# Reshaping a minibinder against a DUF4440 domain-containing protein

The starting design was an 86-residue minibinder that laid several strands and their neighboring loops against its target, a DUF4440 domain-containing protein. All structures and binding outcomes here were computed, not measured.

Target sequence: MKTAIFSSFLFLLSYNIHAQNRQDIDTNIVKTIEGTIGETYKIISGERGKNRNWEAFRQLFTPDAQISVLVHDTTGRGIVKTYTLEEFVRIGMKYYEEDGFIEYPLKTIIHEYNGIANVFQSYYAKELDIEEEGVNSLQLIFDGERWWITSILWTSNMNGVELPKKYKK

Starting binder sequence: MEAKKATVIPLSENGERVLIIQLTSNGKRYEMLAYLRELGDYIYVVRRLEGEPLRQIAYPSIEKDGKLYIEIPFKGEVFEVEVPLR

Backbone model:
Amino acid sequence: MKTAIFSSFLFLLSYNIHAQNRQDIDTNIVKTIEGTIGETYKIISGERGKNRNWEAFRQLFTPDAQISVLVHDTTGRGIVKTYTLEEFVRIGMKYYEEDGFIEYPLKTIIHEYNGIANVFQSYYAKELDIEEEGVNSLQLIFDGERWWITSILWTSNMNGVELPKKYKK
Amino acid sequence: MEAKKATVIPLSENGERVLIIQLTSNGKRYEMLAYLRELGDYIYVVRRLEGEPLRQIAYPSIEKDGKLYIEIPFKGEVFEVEVPLR
Repeated sequence: MKTAIFSSFLFLLSYNIHAQNRQDIDTNIVKTIEGTIGETYKIISGERGKNRNWEAFRQLFTPDAQISVLVHDTTGRGIVKTYTLEEFVRIGMKYYEEDGFIEYPLKTIIHEYNGIANVFQSYYAKELDIEEEGVNSLQLIFDGERWWITSILWTSNMNGVELPKKYKK
Repeated sequence: MEAKKATVIPLSENGERVLIIQLTSNGKRYEMLAYLRELGDYIYVVRRLEGEPLRQIAYPSIEKDGKLYIEIPFKGEVFEVEVPLR
């Protein structure tokens, strides 16, 4: 009888350790557009020096998803950089984890038709002591079971063009 | 017109990505706090000159002798700034 009690205790300890190592996305989160997008903000946000769950992050996107940023050069011309999903994850590992990164949505506009969606979502973000606002423009598809992000395009107010009031709050 | 060299002072624990850039124009010294990232063939820079707001600018990266540089226009001059990201 004493041996059985010790075995049950060790099993419970082992179970708790393995539960901490879960890397897969919660499939209930991706049943909605809002859940899918919200999970990106949750995963990418965190304290300086803390690892993020990049495997769960990858699982929000189609494998060939495009993640693009619009920035501006010295003449004010727009420059677009498009990352693969893996290139973007490497940026998050190198910069966001090292610096600390917080991002959350401000205002969300969703258009949906027959398993596609576009989302225009203003955001607040902070990295180190740099604060910015901007807009994430997202495309999503529903495959019959869940939503997937196929692209994100974003730009910020850091070139001096402030976020209009209609996209605040 | 030839670029002037700027003095680059890396800061603390993130010295490779956070810099003070010193520019001398018409006998005056100016300091720019800069946060840098690689962005393909550009360097993504968030920067602040004393008393001014933060601004983001993408600068074309220039590679010379295994080192990276950007050129910053300032007060009618162009300054070469070494980018210690590599």

The binder's fifth strand paired backbone to backbone with the target, Q56 with target M158 and A58 with target H72. Binder Y35, V46 and L54 gathered around target I130, while binder L39, Y42 and Y44 covered target V71, I79 and K81. Binder R17 and R37 both leaned on target Y95 and formed salt bridges, R17 with target E98 and D99, and R37 with target E127. Every swap below was made in the binder.

## Design 1: R17M+L54Y+P73Y

In the starting binder, R17 engaged target Y95, E98 and D99, L54 lay against target I130 and M158, and P73 grazed target T74. The variant's predicted affinity was far lower than that of the start, which remained the best design so far.

The binder shifted position. Y54 kept the leucine's partners and hydrogen-bonded to target D129, but M17 and Y73 made no lasting contact, and binder L39 left target V71. Losing the arginine's salt bridges was a plausible cause, although no swap was tested alone.

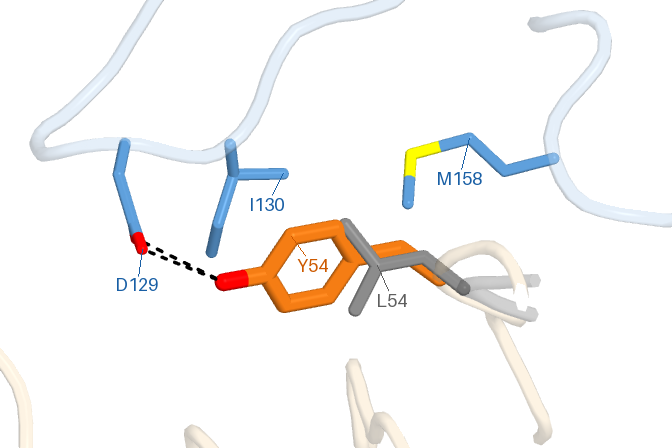
L54Y is shown with the old side chain in gray, the new one in orange, and target D129, I130 and M158 in blue. In every panel, a dashed line is a polar contact in that particular model; the discussion ignores those that don't recur across predictions.

## Design 2: E38S

Binder E38, on the third strand, only brushed target Y95. With E38S in place, the binder was predicted to grip more loosely than the best design so far, and the swap was dropped.

Serine grazed target Y83 and Y95, and binder Q56 lost its packing against target V71. The swap removed both length and a negative charge, and the contacts did not reveal which mattered.

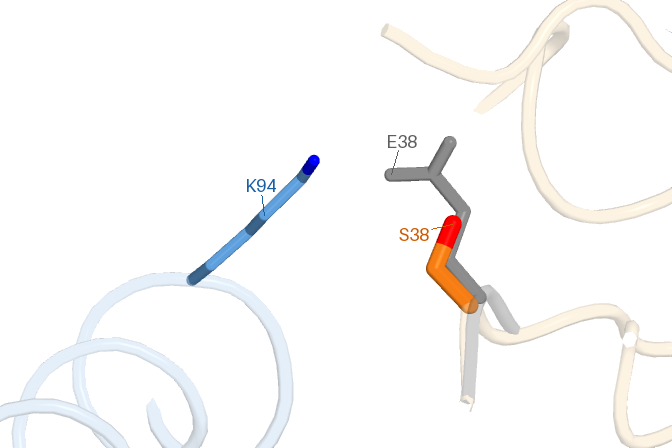
E38S is shown with target K94.

## Design 3: E38Q

The same glutamate, with its faint touch on target Y95, became glutamine, which is similar in size but neutral. This variant was expected to bind more weakly than the best design so far, so E38 stayed.

Glutamine brushed target Y95 just as glutamate had. Since both neutral replacements fared worse, the charge may have helped, perhaps through attraction to nearby target K94, though no salt bridge was seen there.

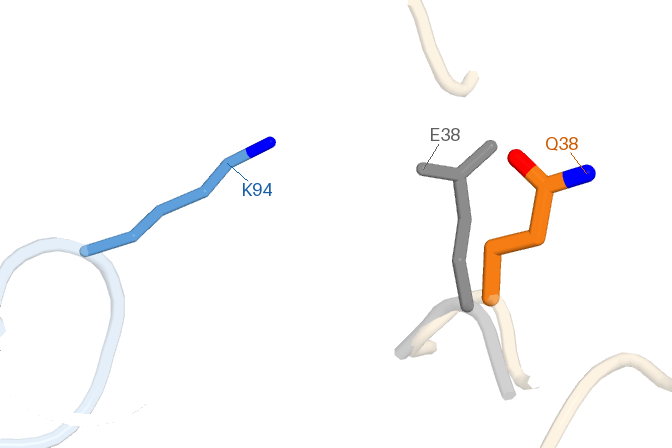
E38Q is shown with target K94.

## Design 4: R37Q

Binder R37, also on the third strand, rested on target Y95 and paired with target E127. Predicted binding worsened with R37Q, leaving the start in the lead.

Glutamine still lay against the tyrosine but could not form the salt bridge. Because this single swap preserved packing while removing charge, it suggested that the pairing with target E127 was valuable in itself.

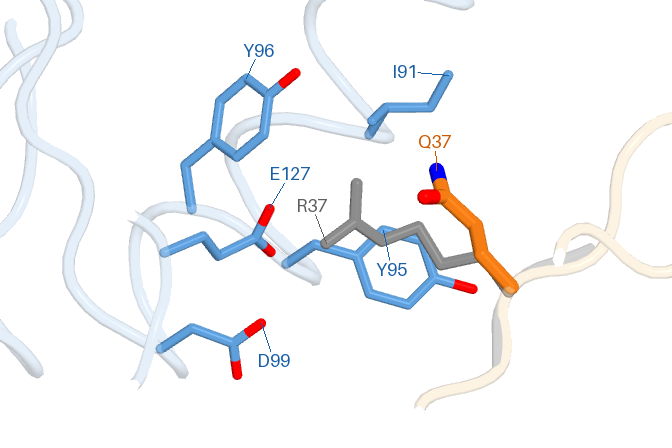
R37Q is shown among target I91, Y95, Y96, D99 and E127.

## Design 5: E31D+E38D+L54F

Binder E31 had no lasting partner, E38 skimmed target Y95, and the loop residue L54 touched target I130 and M158. The prediction for E31D+E38D+L54F: a better binder. All three swaps entered the best design so far.

F54 settled on target I130 without holding M158, D31 stayed clear of the target, and D38 kept both the faint contact and the negative charge. Binder E13 also gained packing against target R48. An aromatic ring may have suited the hydrophobic isoleucine, but the credit could not be divided among the swaps.

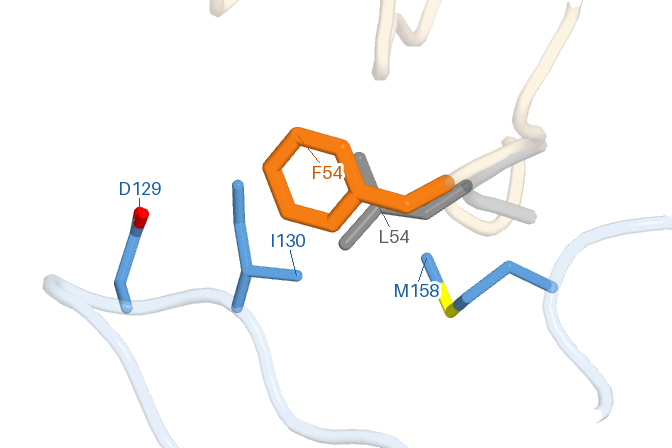
L54F is shown with target D129, I130 and M158.

## Design 6: A3P

Binder A3 sat in a loop near the amino terminus, with no regular target contact. The modeled affinity of A3P stayed about level with the best design so far, and the swap was not kept.

Proline made no lasting contact either. The packing of binder E13 against target R48 disappeared without evident cost, suggesting that it contributed little.

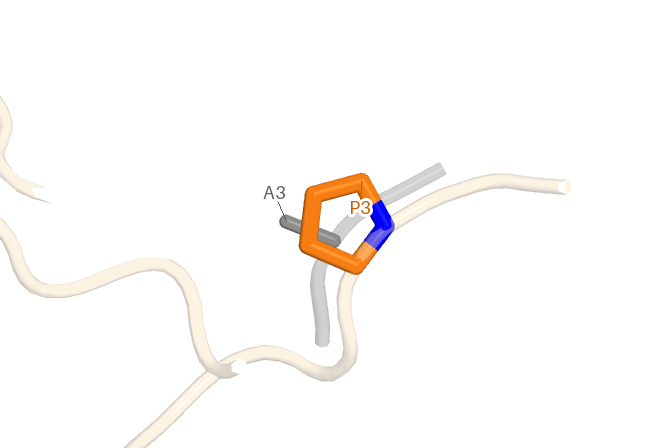
A3P is shown with no target residue close enough to draw.

## Design 7: R55L+I57N+Y59K

These swaps all fell on the binder's fifth strand, where R55 skimmed target M158, N159 and G160, and I57 and Y59 lay against target T74. Compared with the best design so far, the variant's computed affinity was far lower, and it was discarded.

The binder could not be placed reliably, so its new contacts were unknown. Asparagine favors strands less than isoleucine does, and the swaps together may have disturbed both side-chain packing and the strand's backbone pairing with the target.

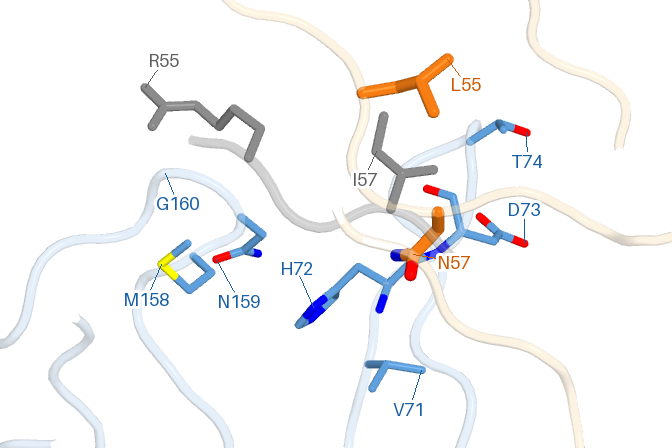
R55L and I57N are laid onto the earlier design's pose, near target H72, D73, T74, M158 and N159.

## Design 8: L39F+Y42H+R55K

Binder L39 met target K81 through packing and a backbone hydrogen bond, Y42 rested on target I79, and R55 lightly touched target M158 through G160. Once these swaps were made, the binder was predicted to grip about as tightly as the best design so far, which remained design 5.

F39 reached target V69, V71 and K81 but lacked the hydrogen bond. H42 kept target I79, K55 grazed target M158, and binder R48 gained a salt bridge to target D129. Gains and losses may have canceled.

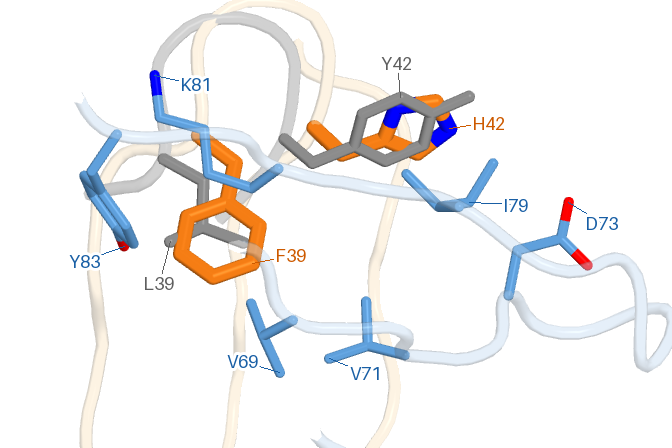
L39F and Y42H are shown with target V69, V71, I79 and K81.

## Design 9: R17E+R37Y+L39F

Binder R17 and R37 shared target Y95 and paired with the acidic residues around it, while L39 held target K81. This variant was expected to show weaker binding than the best design so far and was set aside.

E17, with its charge reversed, traded target E98 and D99 for a salt bridge to target K94. Y37 kept target Y95 but lost E127, and F39 lay against target K81 and Y83. Elsewhere, binder Q56 lost a hydrogen bond to the backbone of target H72. The new contacts apparently did not repay the losses.

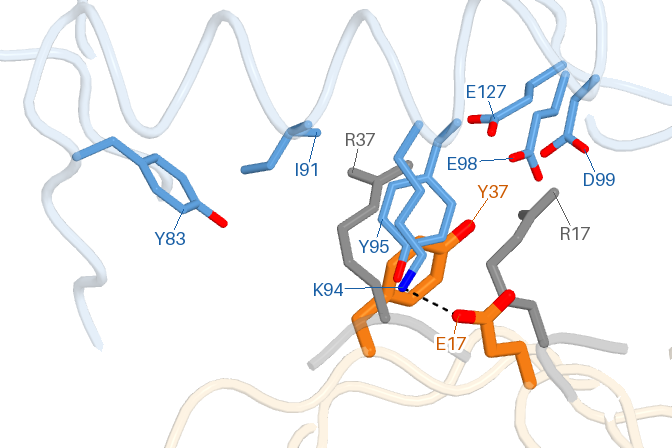
R17E and R37Y are shown with target K94, Y95, E98, D99 and E127.

## Design 10: N14D+R17Y+L36A

Binder N14 rested on target L128, R17 engaged target Y95, E98 and D99, and L36 only just reached target Y95. Predicted binding worsened sharply against the best design so far, and none of the swaps was kept.

No dependable arrangement of the complex emerged, so contacts could not explain the result. Adding an acid and removing an arginine may have made this binder loop a poor match for the target's acidic patch.

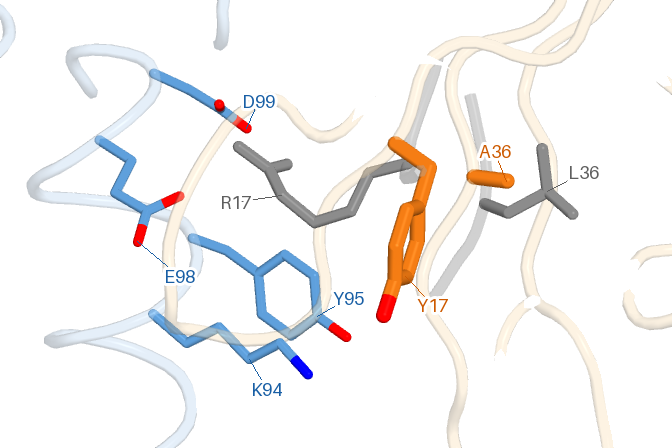
R17Y and L36A are laid onto the earlier design's pose, near target K94, Y95, E98 and D99.

## Design 11: L36A+R37K+P73V

Binder L36 grazed target Y95, R37 held target Y95 and E127, and P73 now had no consistent contact. The prediction for L36A+R37K+P73V: essentially no change in binding. Design 5 remained the best design so far.

Lysine preserved both the packing and the salt bridge, suggesting that position 37 needed a long, positive side chain and not necessarily arginine. A36 and V73 stayed off the target. That L36A was tolerated here also pointed toward the other swaps as the trouble in design 10.

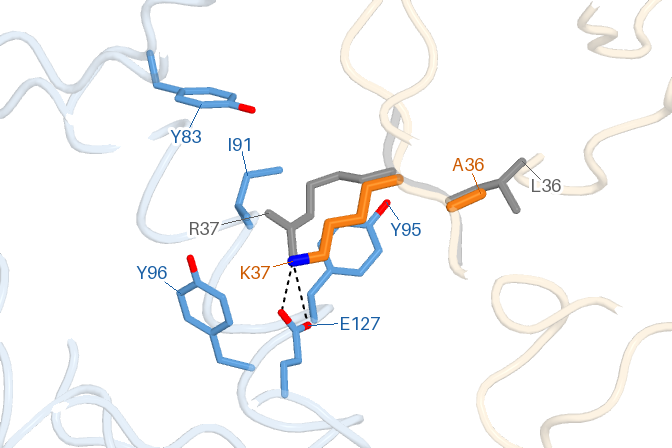
R37K and L36A are shown with target Y83, I91, Y95, Y96 and E127.

## Design 12: R17Y+R37F+Y42L

Aromatic rings replaced both binder arginines, which had bridged to target E98, D99 and E127, and leucine replaced Y42, which lay on target I79. The modeled affinity sank far below the best design so far, and the variant was dropped.

Y17 and F37 still touched target Y95, Y17 hydrogen-bonded to target D99, and L42 kept target I79. The arginines' salt bridges were gone, however. Packing and a hydrogen bond were probably poor substitutes for paired charges.

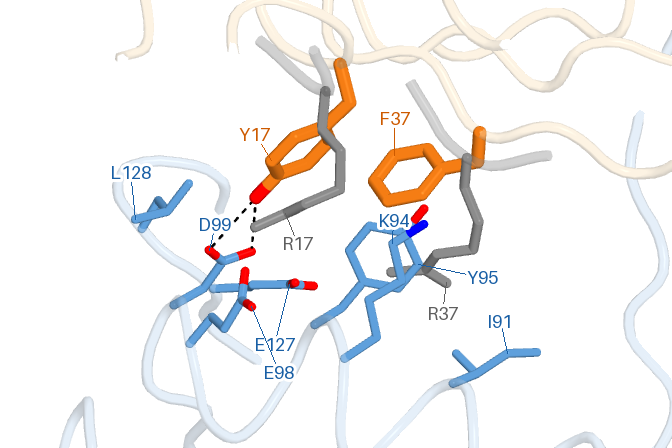
R17Y and R37F are shown with target Y95, E98, D99 and E127.

## Design 13: K64R

Binder K64, on the sixth strand, had no stable target partner. The predicted affinity of K64R was about the same as that of the best design so far, and lysine was retained.

Arginine likewise stayed off the target. Binder E13 lost its packing against target R48, and binder Q56 its hydrogen bond to target H72, so neither contact appeared decisive.

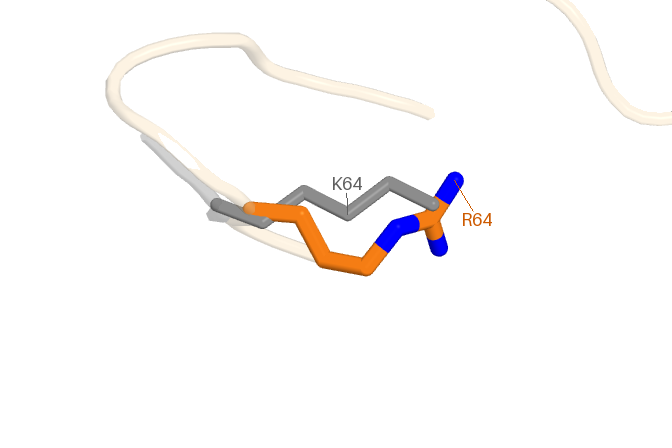
K64R is shown with no target residue near enough to draw.

## Design 14: R17L+R37M+Y59H

Binder R17 and R37 linked target Y95 with its acidic neighbors, and Y59 rested on target T74. With these swaps made, the binder was expected to grip far more loosely than the best design so far, which stayed unchanged.

The binder moved on the target. H59 still touched target T74, but neither L17 nor M37 held a lasting contact, and binder E13 lost its salt bridge to target R48. Flexible hydrophobic side chains seemed no more able than rings to replace the arginines.

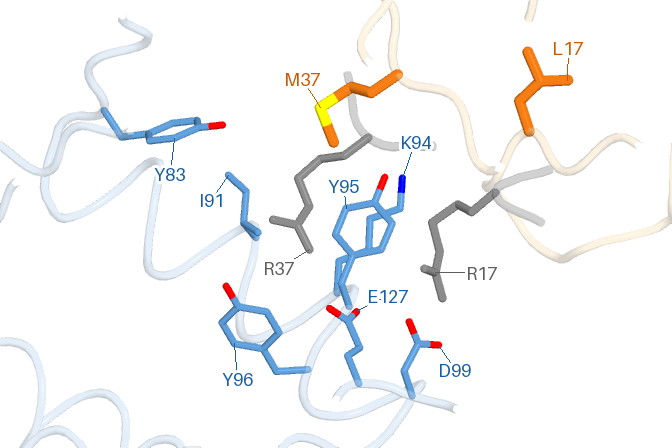
R37M and R17L are shown with target K94, Y95, D99 and E127.

## Design 15: V18T+V46T+S61K

Binder V18, on the second strand, grazed target L128, V46 on the fourth lay against target I130, and the loop residue S61 had no regular partner. This variant was predicted to bind more strongly than the best design so far, and all three swaps were carried forward.

T46 kept target I130, while T18 and K61 made no lasting contact. Binder R48 gained a salt bridge to target D129, and binder R55 settled against target N159 and G160, although binder E13 let go of target R48. Threonine keeps valine's branched shape while adding a hydroxyl, which may have suited a hydrophobic spot beside an acid. No swap was isolated, though, and the benefit may have been indirect.

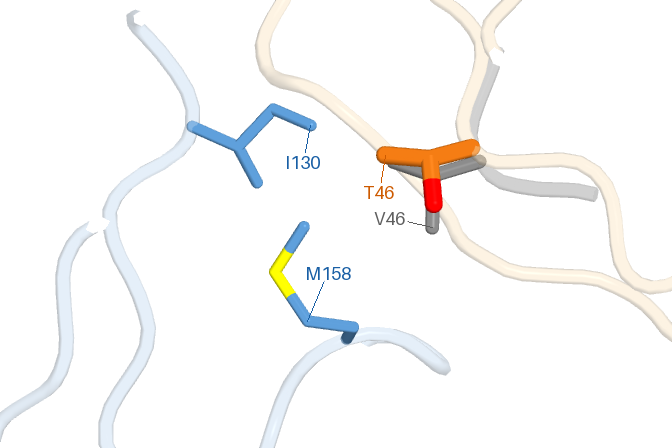
V46T is shown with target I130 and M158.

## Design 16: Y44L

Binder Y44, on the fourth strand, lay against target V71. Predicted binding improved with Y44L over design 15, making this the best design so far.

Leucine touched the same valine. Binder E13 regained its salt bridge to target R48, while binder L39 lost contact with target V71. The gain belonged to this single swap, perhaps because a smaller aliphatic side chain fitted the valine better than a bulky ring with a polar tip.

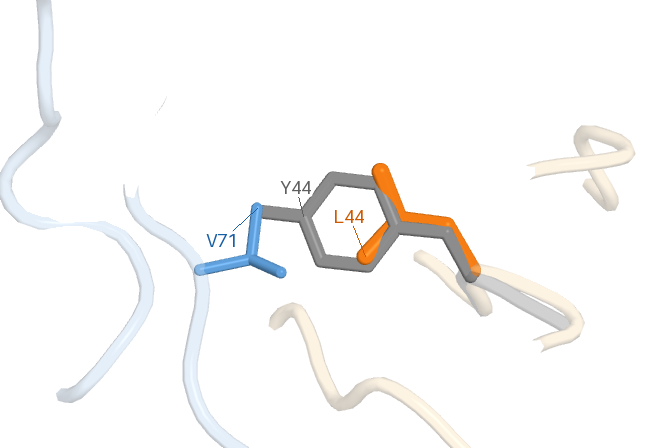
Y44L is shown with target V71.

## Design 17: R17I+L44R+P73T

Binder R17 still engaged target Y95, E98 and D99, L44 covered target V71, and P73 now rested on target T74. The variant's computed affinity fell below the best design so far, and the swaps were rejected.

I17 and T73 had no lasting contacts, and R44 merely brushed the valine. New hydrogen bonds, from binder N14 to target R48 and from the backbone of binder G15 to target D99, apparently did not compensate. Losing salt bridges and putting a charge beside a hydrophobic residue could both have hurt.

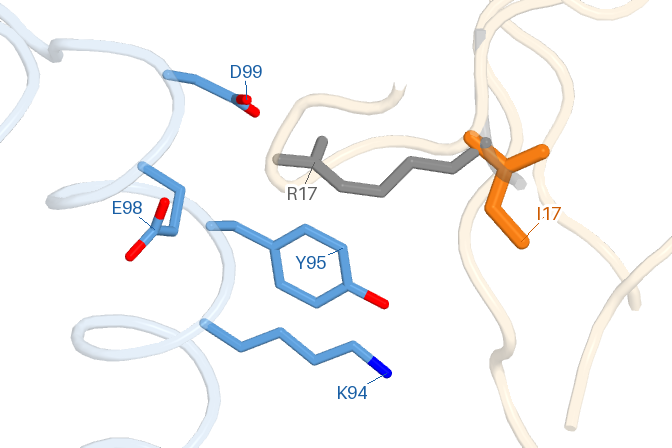
R17I is shown with target K94, Y95, E98 and D99.

## The final design and what the target wants

Design 16 was the best overall and was predicted to bind far better than the start. It carried V18T+E31D+E38D+Y44L+V46T+L54F+S61K.

Final binder sequence: MEAKKATVIPLSENGERTLIIQLTSNGKRYDMLAYLRDLGDYILVTRRLEGEPFRQIAYPKIEKDGKLYIEIPFKGEVFEVEVPLR

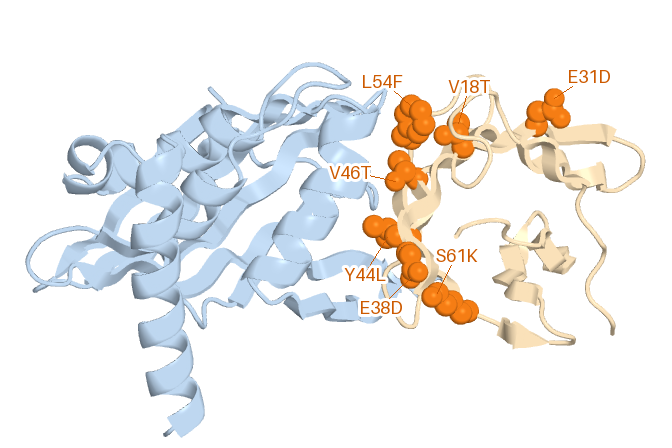
The final complex is shown with the target in pale blue, the binder in pale orange, and the side chains that differ from the start as orange spheres.

The predictions favored long, positive side chains at binder positions 17 and 37, able to lie against target Y95 while pairing with target E98, D99 and E127. Lysine appeared acceptable at 37. Every design that replaced R17 fared worse, though each also carried other swaps. At binder position 38, an acid was favored despite little direct contact.

On the target's hydrophobic surface, the predictions favored leucine over tyrosine at binder position 44, against target V71. Binder Y35, T46 and F54 surrounded target I130 in the best design, although T46 and F54 arrived with other swaps and Y35 was never varied. Binder positions 39 and 42 seemed more permissive, accepting phenylalanine and histidine against target K81 and I79.

The predictions also favored an intact fifth strand, with binder Q56 and A58 paired to the target's backbone and I57 and Y59 against target T74. The changes to avoid were those that stripped positive charge from binder positions 17 and 37 or neutralized position 38, and, less certainly, those that put a charge at 44 or rewrote the fifth strand's packing residues all at once.